# Nanobody replacements against a bacterial resolvase/invertase-type recombinase domain

The target is a resolvase/invertase-type recombinase catalytic domain-containing protein from Bacteria; the sequence shown may be one domain of it.

Target sequence: MRKRRNGNAGPPPETRRCAIYTRKSTSIGLDQDFNTLDAQRESCERYIKSQAHDGWKLIKEQYDDGGFTGANLERPAFQRLLADIEAGKIDIVVVNEVDRLSRSLLDFAQVMDRFNQAGTAFISVTQNALLKKK

Starting nanobody (VHH), numbered sequentially along the chain: QVQLVESGGGLVQAGGSLRLSCAASGSIGSIQVNGWYRQAPGKQRELVAVINKAGSANYADSVEGRSTISSDNAKNTVYLQLSSLKPEDTAVYYCNALILDERRPGILELYWGQGTQVTVSS

Predicted complex (target, then binder):
Amino acid sequence: MRKRRNGNAGPPPETRRCAIYTRKSTSIGLDQDFNTLDAQRESCERYIKSQAHDGWKLIKEQYDDGGFTGANLERPAFQRLLADIEAGKIDIVVVNEVDRLSRSLLDFAQVMDRFNQAGTAFISVTQNALLKKK
Amino acid sequence: QVQLVESGGGLVQAGGSLRLSCAASGSIGSIQVNGWYRQAPGKQRELVAVINKAGSANYADSVEGRSTISSDNAKNTVYLQLSSLKPEDTAVYYCNALILDERRPGILELYWGQGTQVTVSS
């Protein structure tokens, strides 16, 4: 981690504990979701590594929901993620795109409020890439 | 930096109406979702209504049929129209905005206003 000596900033940023959440719906024969859980994870891992200068570190726990819809929150790994967030174990949640987290506007708003109350930030890699170009 | 400022609160009699406004200023970026929440004394903050960029709106059961959320993109302002007000609607009303931060690595950040008091007398 590189620091500037000439009086600009204080100590290096504290470690930010990052969790990746992935989800893929079930489809038989005609699945149009081309992003595997592994591809989603790799994308999120690259993003987290690119932020190492800000103290981002991927935690060991994995939160993967293969075969689950985004239309509700009844997903085992997502429920474990929420419990760990509310226990204060996670600083940043990273997903490949927003609809991995939820496809319900009310659920999304309430989840974002729960993250905010726990001090946990939320990152979508796909939207982040688009914003960087502006 | 984004600032959200609520206005339009006040004292109103039961059965009355109010229109709350939430004006956004500063580095607004790309607002993805606007929401209205309320917190009565001694209670937890609760969701009232949300609206996304496409104009799709959703409401909590407690206010469905009595409220309308809308946006005016030209003014960067979101409104909450409340009607048929009841004493149990008495609360501080907060707006928020979920915004994509253009300067940081695409973080979705939640910004809150400071609130506006609505008091419904019986």

All structures and binding effects described here are computed predictions; none has been measured.

## Step 1: Asn58Arg

Replacing Asn58, in the binder's CDR2, with arginine gives a far poorer predicted binder than the starting design, which remains the parent. Asn58 packs against Leu106 on a helix of the target. With Arg58 the model settles on no reliable pose, so no replacement contact can be described. A likely reason is that a long, positively charged side chain is a poor match for a greasy leucine.

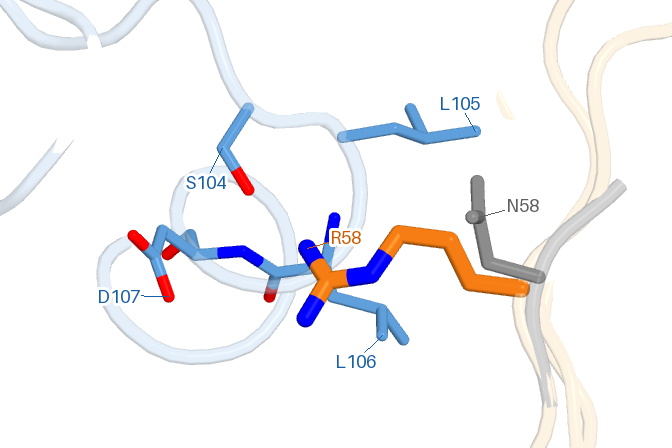
Asn58Arg laid onto the earlier design's pose, near target residues Leu105 and Leu106, with the old side chain in gray, the new one in orange and the target's residues in blue. Only one of the repeated predictions is pictured each time, with dashes for its possible hydrogen bonds; only those that persist from model to model count as bonds in the text.

## Step 2: Val50Met, Leu98Val and Leu100Thr

This step changes three binder residues at once: Val50 in CDR2 becomes methionine, while Leu98 and Leu100 in CDR3 become valine and threonine. Predicted affinity is far lower, and the parent is unchanged. In the parent, Val50 packs on the target's Leu105 and Leu106, Leu98 packs on its Phe108 and Met112, and Leu100 only grazes its Gln127. None of the new side chains has a trustworthy placement. The first two replacements alter the size of side chains in greasy contacts, which may matter, but the step cannot say which change does the harm.

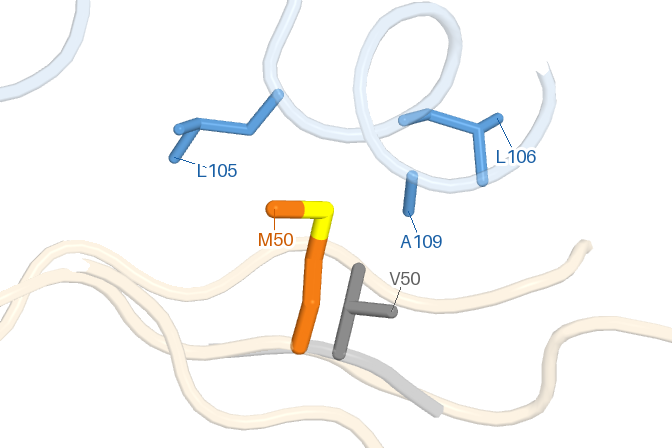
Val50Met near target residues Leu105, Leu106 and Ala109.

## Step 3: Leu110Lys

Putting lysine in place of Leu110, late in CDR3, produces a far poorer predicted binder, and the parent stays. Leu110 packs against the target's helical Asn116. The lysine variant has no dependable pose, so its contacts are unknown. The probable problem is the exchange of a nonpolar side chain for a charged one.

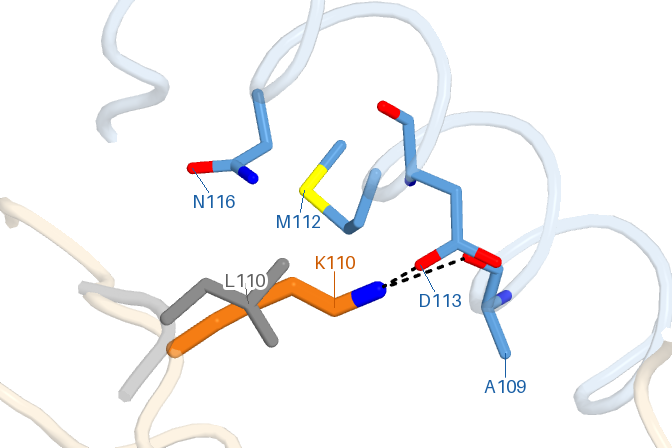
Leu110Lys near target residues Met112, Asp113 and Asn116.

## Step 4: Asn58Thr

Asn58 is tried again, this time as threonine. The result is a poorer predicted binder than the parent, which is retained, though the drop is smaller than with arginine. Thr58 still packs on the target's Leu106, just as Asn58 does. The listed contacts therefore do not explain the loss.

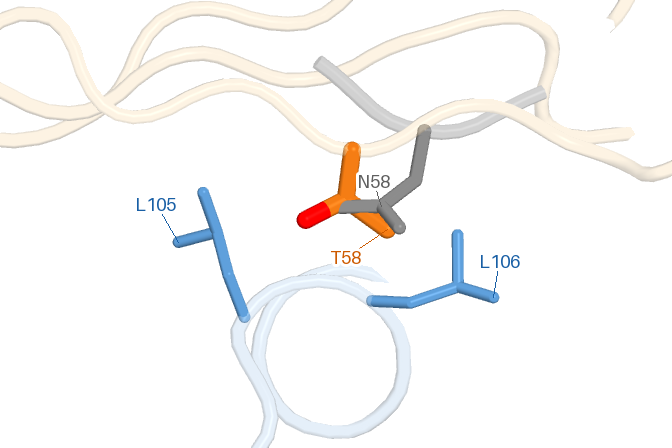
Asn58Thr near target residues Leu105 and Leu106.

## Step 5: Val50Ala

Here Val50 alone is replaced, by alanine, and predicted affinity is far lower. The parent keeps its valine, which packs on the target's Leu105 and Leu106. The alanine variant yields no pose worth reading in detail. Alanine is also nonpolar but smaller, so the likely cost is lost contact area against the two leucines.

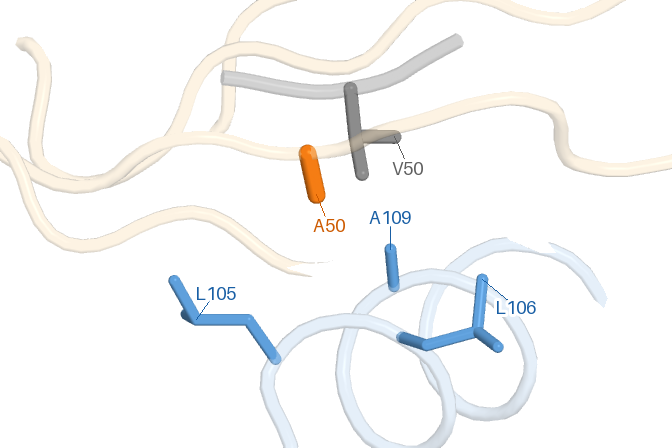
Val50Ala near target residues Leu105, Leu106 and Ala109.

## Step 6: Val50Tyr

The same CDR2 position now goes the other way in size, from valine to tyrosine. This too is a far poorer predicted binder, and the parent carries on unchanged. Again the model offers no reliable arrangement to replace valine's packing on the target's Leu105 and Leu106. Tyrosine is much bulkier and carries a polar hydroxyl, so it may simply not fit where valine does.

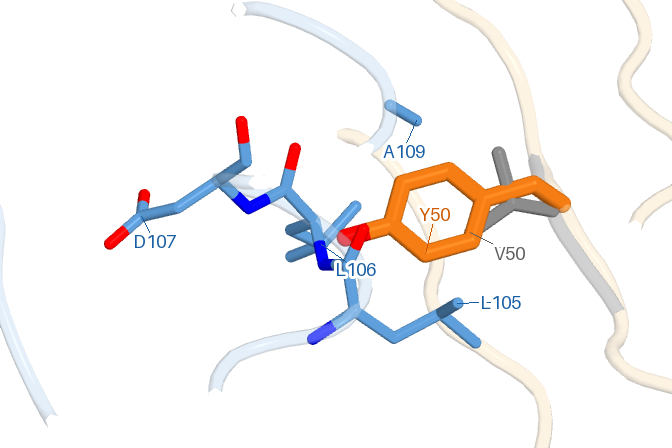
Val50Tyr laid onto the earlier design's pose, near target residues Leu105, Leu106 and Ala109.

## Step 7: Leu100Tyr

Leu100, in CDR3, becomes tyrosine. The variant is a better predicted binder and becomes the new parent. Leu100 does little in the old interface beyond grazing the target's Gln127; Tyr100 packs on the neighboring loop residue Asn128. Elsewhere, the binder's Leu108 gains packing on the target's Phe108. The larger aromatic side chain plausibly helps by offering more surface to a loop that leucine hardly uses.

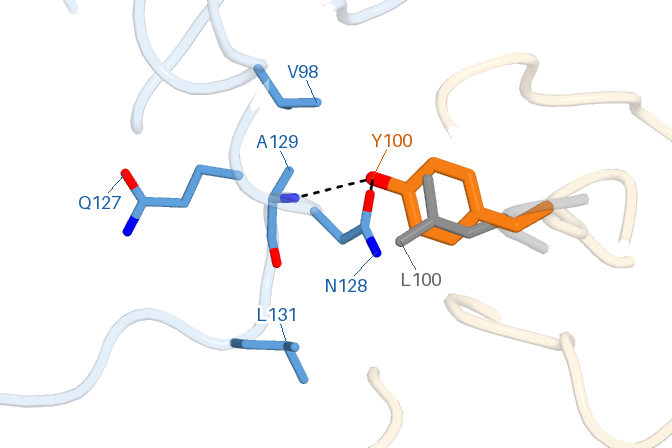
Leu100Tyr near target residues Gln127 and Asn128.

## Step 8: Val50Trp, Arg104Pro and Pro105Arg

Three replacements are made together in the Tyr100 parent: Val50Trp in CDR2, with Arg104Pro and Pro105Arg in CDR3. Predicted affinity falls far below the parent's, so none is kept. In the parent, Val50 packs on the target's Leu105 and Leu106, Arg104 forms a salt bridge with its Asp54, and Pro105 makes only slight contact with its Tyr47. No confident placement exists for the three new residues. Proline has no charge with which to keep the salt bridge, but tryptophan's bulk at position 50 could equally be to blame; the step does not separate them.

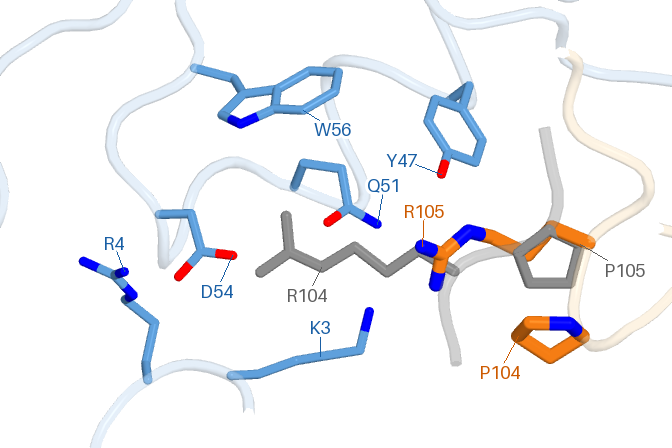
Arg104Pro and Pro105Arg near target residues Tyr47, Gln51 and Asp54.

## Step 9: Leu98Phe

With phenylalanine in place of the CDR3 residue Leu98, the design is a poorer predicted binder, and the parent stands. Phe98 still packs on the target's Phe108 and Met112, and the binder's Leu47 and Val50 both gain packing on the target's Ala109. Against that, the binder's Gly106 and Leu108 lose their backbone-to-backbone hydrogen bonds with the target strand residues Ser124 and Phe122, and Leu108 no longer packs on the target's Phe108. The bulkier ring may be disturbing how the rest of CDR3 sits.

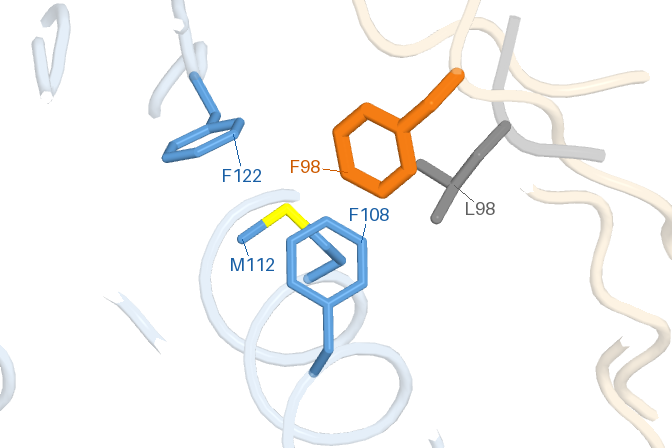
Leu98Phe near target residues Phe108, Met112 and Phe122.

## Step 10: Arg104His

Arg104 in CDR3 is replaced by histidine, and predicted affinity is about the same. The parent keeps arginine. The salt bridge between Arg104 and the target's Asp54 disappears, while His104 forms a hydrogen bond to the target's Gln51. The binder's Gln32 also gains packing on the target's Leu130. One polar contact seems to stand in for another here.

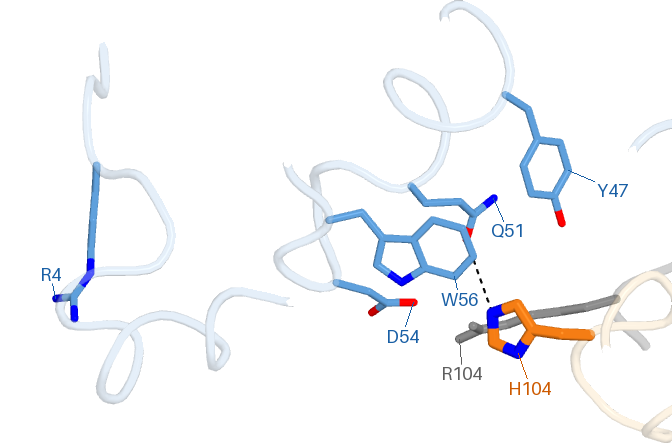
Arg104His near target residues Tyr47, Gln51 and Asp54.

## Step 11: Leu108Ile

Isoleucine replaces Leu108 in CDR3, with little predicted effect either way, so the parent is unchanged. Ile108 keeps both the packing on the target's Phe122 and the backbone-to-backbone hydrogen bond with it. It loses the packing on the target's Phe108, and the binder's Arg104 loses its salt bridge with Asp54. The two side chains are equally greasy and alike in size, which fits the near-even result.

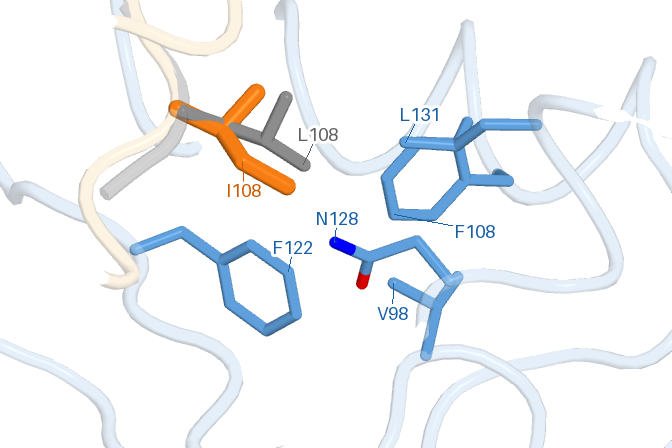
Leu108Ile near target residues Phe108 and Phe122.

## Step 12: Leu98Tyr

Tyrosine takes the place of Leu98. This is a far poorer predicted binder, and the parent retains leucine. Tyr98 still packs on the target's Met112 but no longer on its Phe108, and the binder's Leu108 loses its backbone-to-backbone hydrogen bond with Phe122. New packing of the binder's Leu47 and Val50 on Ala109 does not make up for this. As with phenylalanine, a large aromatic side chain appears to suit this position badly.

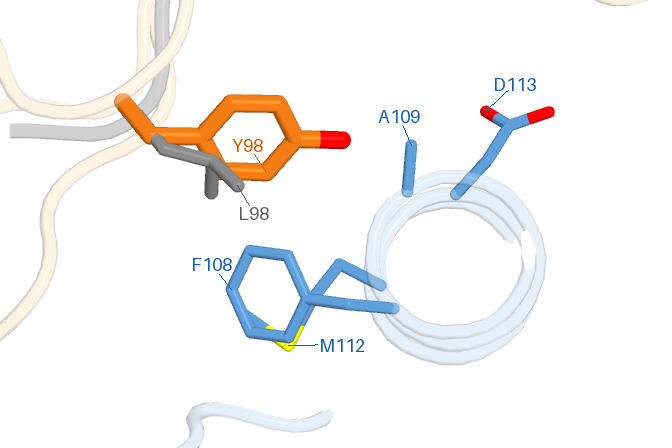
Leu98Tyr near target residues Phe108, Ala109 and Met112.

## Step 13: Pro105Leu, Leu108Glu and Leu110Gln

Three CDR3 residues change together: Pro105 to leucine, Leu108 to glutamate and Leu110 to glutamine. The combination is a poorer predicted binder, and the parent is kept. The whole pose shifts. Leu105 packs on the target's Val125 and forms a backbone-to-backbone hydrogen bond with Ser124, and Gln110 packs on Met112 and Asn116 while hydrogen-bonding to the backbone of Met112. Glu108, however, has only marginal contact with the target's Arg5 and Ile123, where Leu108 packed on Phe108 and Phe122. Trading that greasy packing for a charge may contribute to the loss, though the three changes cannot be separated.

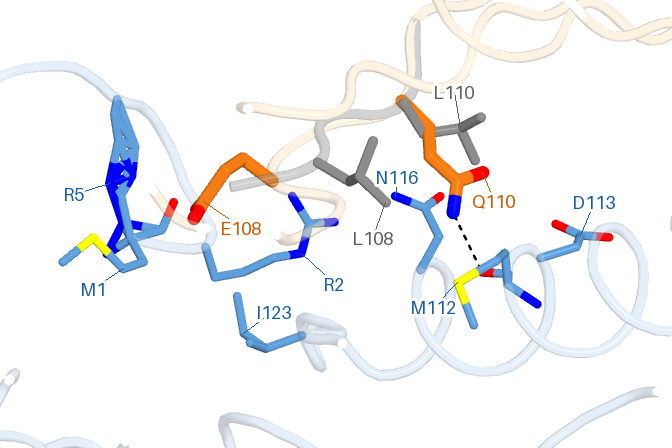
Leu108Glu and Leu110Gln, with the old binder laid onto the new pose, near target residues Met112, Asn116 and Ile123.

## Step 14: Ser56Gly

Ser56, in CDR2, becomes glycine. Predicted affinity hardly moves, and the parent keeps serine. Ser56 touches the target's Leu105 only lightly; Gly56 does the same and also grazes Lys133 and Lys134. The binder's Gln32 and Asn52 gain packing on the target's Leu131, and Asn52 adds a hydrogen bond to the backbone of Lys133. Residue 56 contributes little in either form, which probably explains the small effect of removing its side chain.

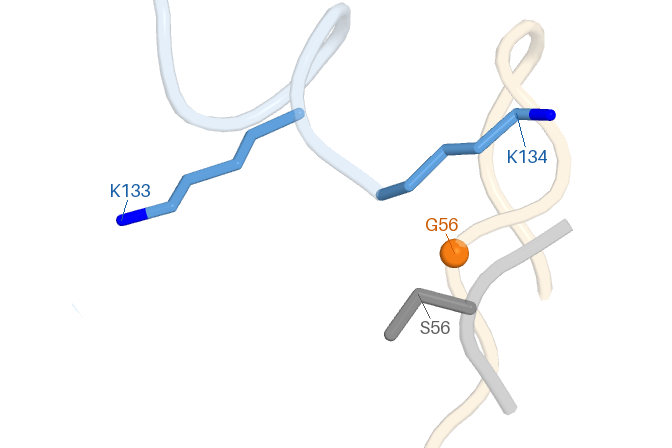
Ser56Gly near target residues Lys133 and Lys134.

## Step 15: Leu98Thr

Position 98 is now given threonine, a smaller and more polar residue than leucine. The variant is about level with the parent, which is not replaced. Thr98 keeps the packing on the target's Phe108 but loses Met112. Meanwhile the binder's Gln32 packs on the target's Leu130, Leu47 packs on Ala109, and Asn52 hydrogen-bonds to the backbone of Leu131. These gains may offset the lost contact.

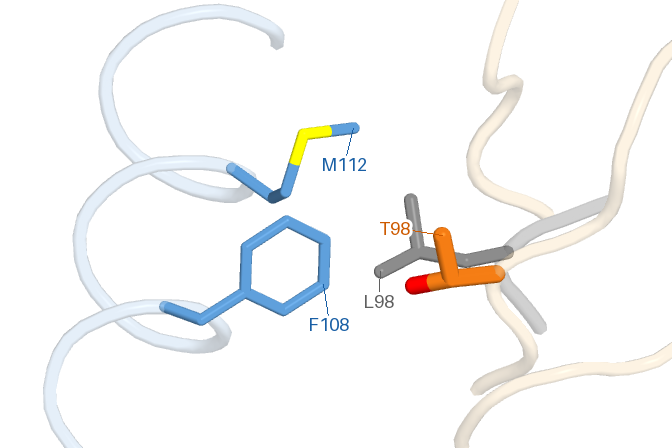
Leu98Thr near target residues Phe108 and Met112.

## Step 16: Tyr100Glu, Gly106Arg and Leu108Phe

Three CDR3 replacements arrive together: Tyr100 becomes glutamate, Gly106 arginine and Leu108 phenylalanine. The result is a better predicted binder, and all three pass into the new parent. Glu100 gives up packing on the target's Asn128 for a hydrogen bond to Gln127. Arg106 loses the backbone-to-backbone bond with Ser124 but packs on Val125 and hydrogen-bonds to its backbone. Phe108 keeps the backbone-to-backbone bond with Phe122 and packs on both Phe122 and Leu131, while the binder's Asn52 also gains packing on Leu131. The extra polar and greasy contacts plausibly help as a set; no single replacement can claim the gain.

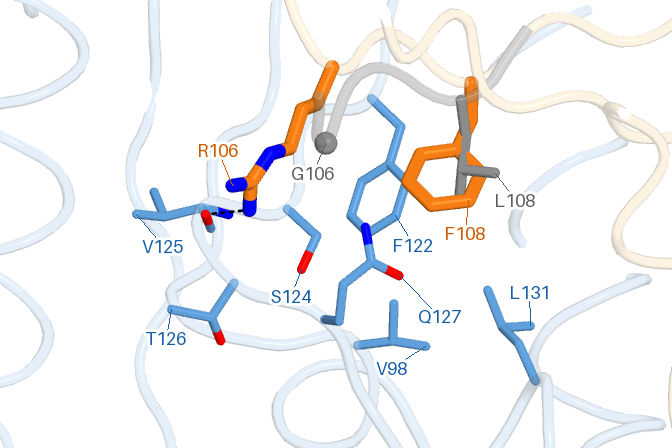
Gly106Arg and Leu108Phe near target residues Phe122, Val125 and Leu131.

## Step 17: Asn58Tyr

Asn58 is replaced by tyrosine in the parent carrying Glu100, Arg106 and Phe108. Predicted affinity is higher, and the variant becomes the parent. Tyr58 still packs on the target's Leu106, but the pose shifts around it. The binder's Val33 gains packing on Phe108, Tyr37 on Ala109, and Arg45 a hydrogen bond to Asn116. In exchange, Leu47 gives up Leu106 and Gln110, and Val50 gives up Leu106. Tyrosine's larger aromatic surface probably suits the leucine better than asparagine's small polar side chain.

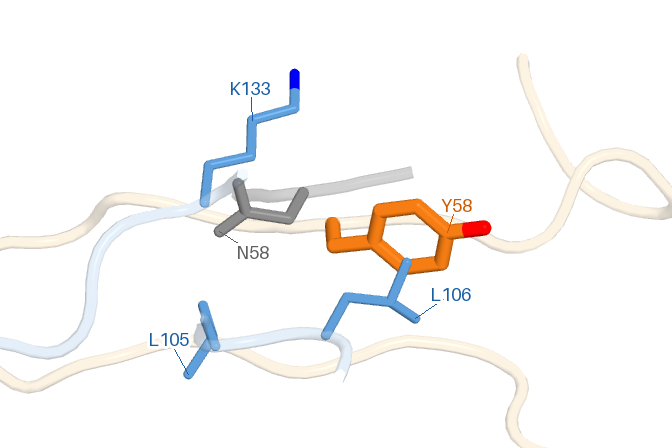
Asn58Tyr near target residues Leu105 and Leu106.

## The resulting design

The best design overall is the one from step 17, with Tyr58, Glu100, Arg106 and Phe108. It is a far better predicted binder than the starting nanobody.

Final sequence: QVQLVESGGGLVQAGGSLRLSCAASGSIGSIQVNGWYRQAPGKQRELVAVINKAGSAYYADSVEGRSTISSDNAKNTVYLQLSSLKPEDTAVYYCNALIEDERRPRIFELYWGQGTQVTVSS

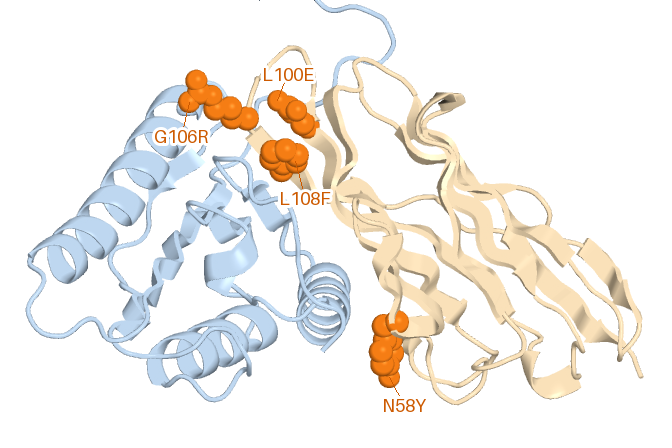
The whole final complex, with the target in pale blue, the binder in pale orange, and the side chains that differ from the start as orange spheres.

## What this target wants from a binder

The predictions favor a nanobody that lays greasy side chains along the target's helical Leu105 to Met112 stretch while CDR3 pairs with the strand and loop from Phe122 onward. In the final model, Phe108 and Leu110 of the binder make backbone-to-backbone hydrogen bonds with the target's Ser124 and Phe122, and Arg106 makes one with Thr126.

Position 50 calls for valine. Alanine and tyrosine each fail alone, and methionine and tryptophan appear only in failed combinations. Position 58 favors tyrosine over asparagine, though that gain was seen only in the later parent; threonine is poorer and arginine far poorer in the starting design.

Position 98 accepts leucine or threonine, but phenylalanine and tyrosine are best avoided. Position 110 should stay leucine: lysine is strongly disfavored, and glutamine was tried only within a poorer combination. Position 108 takes leucine or isoleucine equally well. Phenylalanine there belongs to a successful trio, and glutamate to an unsuccessful one.

At position 100, tyrosine improves on leucine, and glutamate works alongside Arg106 and Phe108, whose separate contributions remain unknown. Positions 56 and 104 look forgiving, since glycine and histidine respectively change little. The main things to avoid are a positive charge at 58 or 110, a change of size at 50, and a large aromatic ring at 98.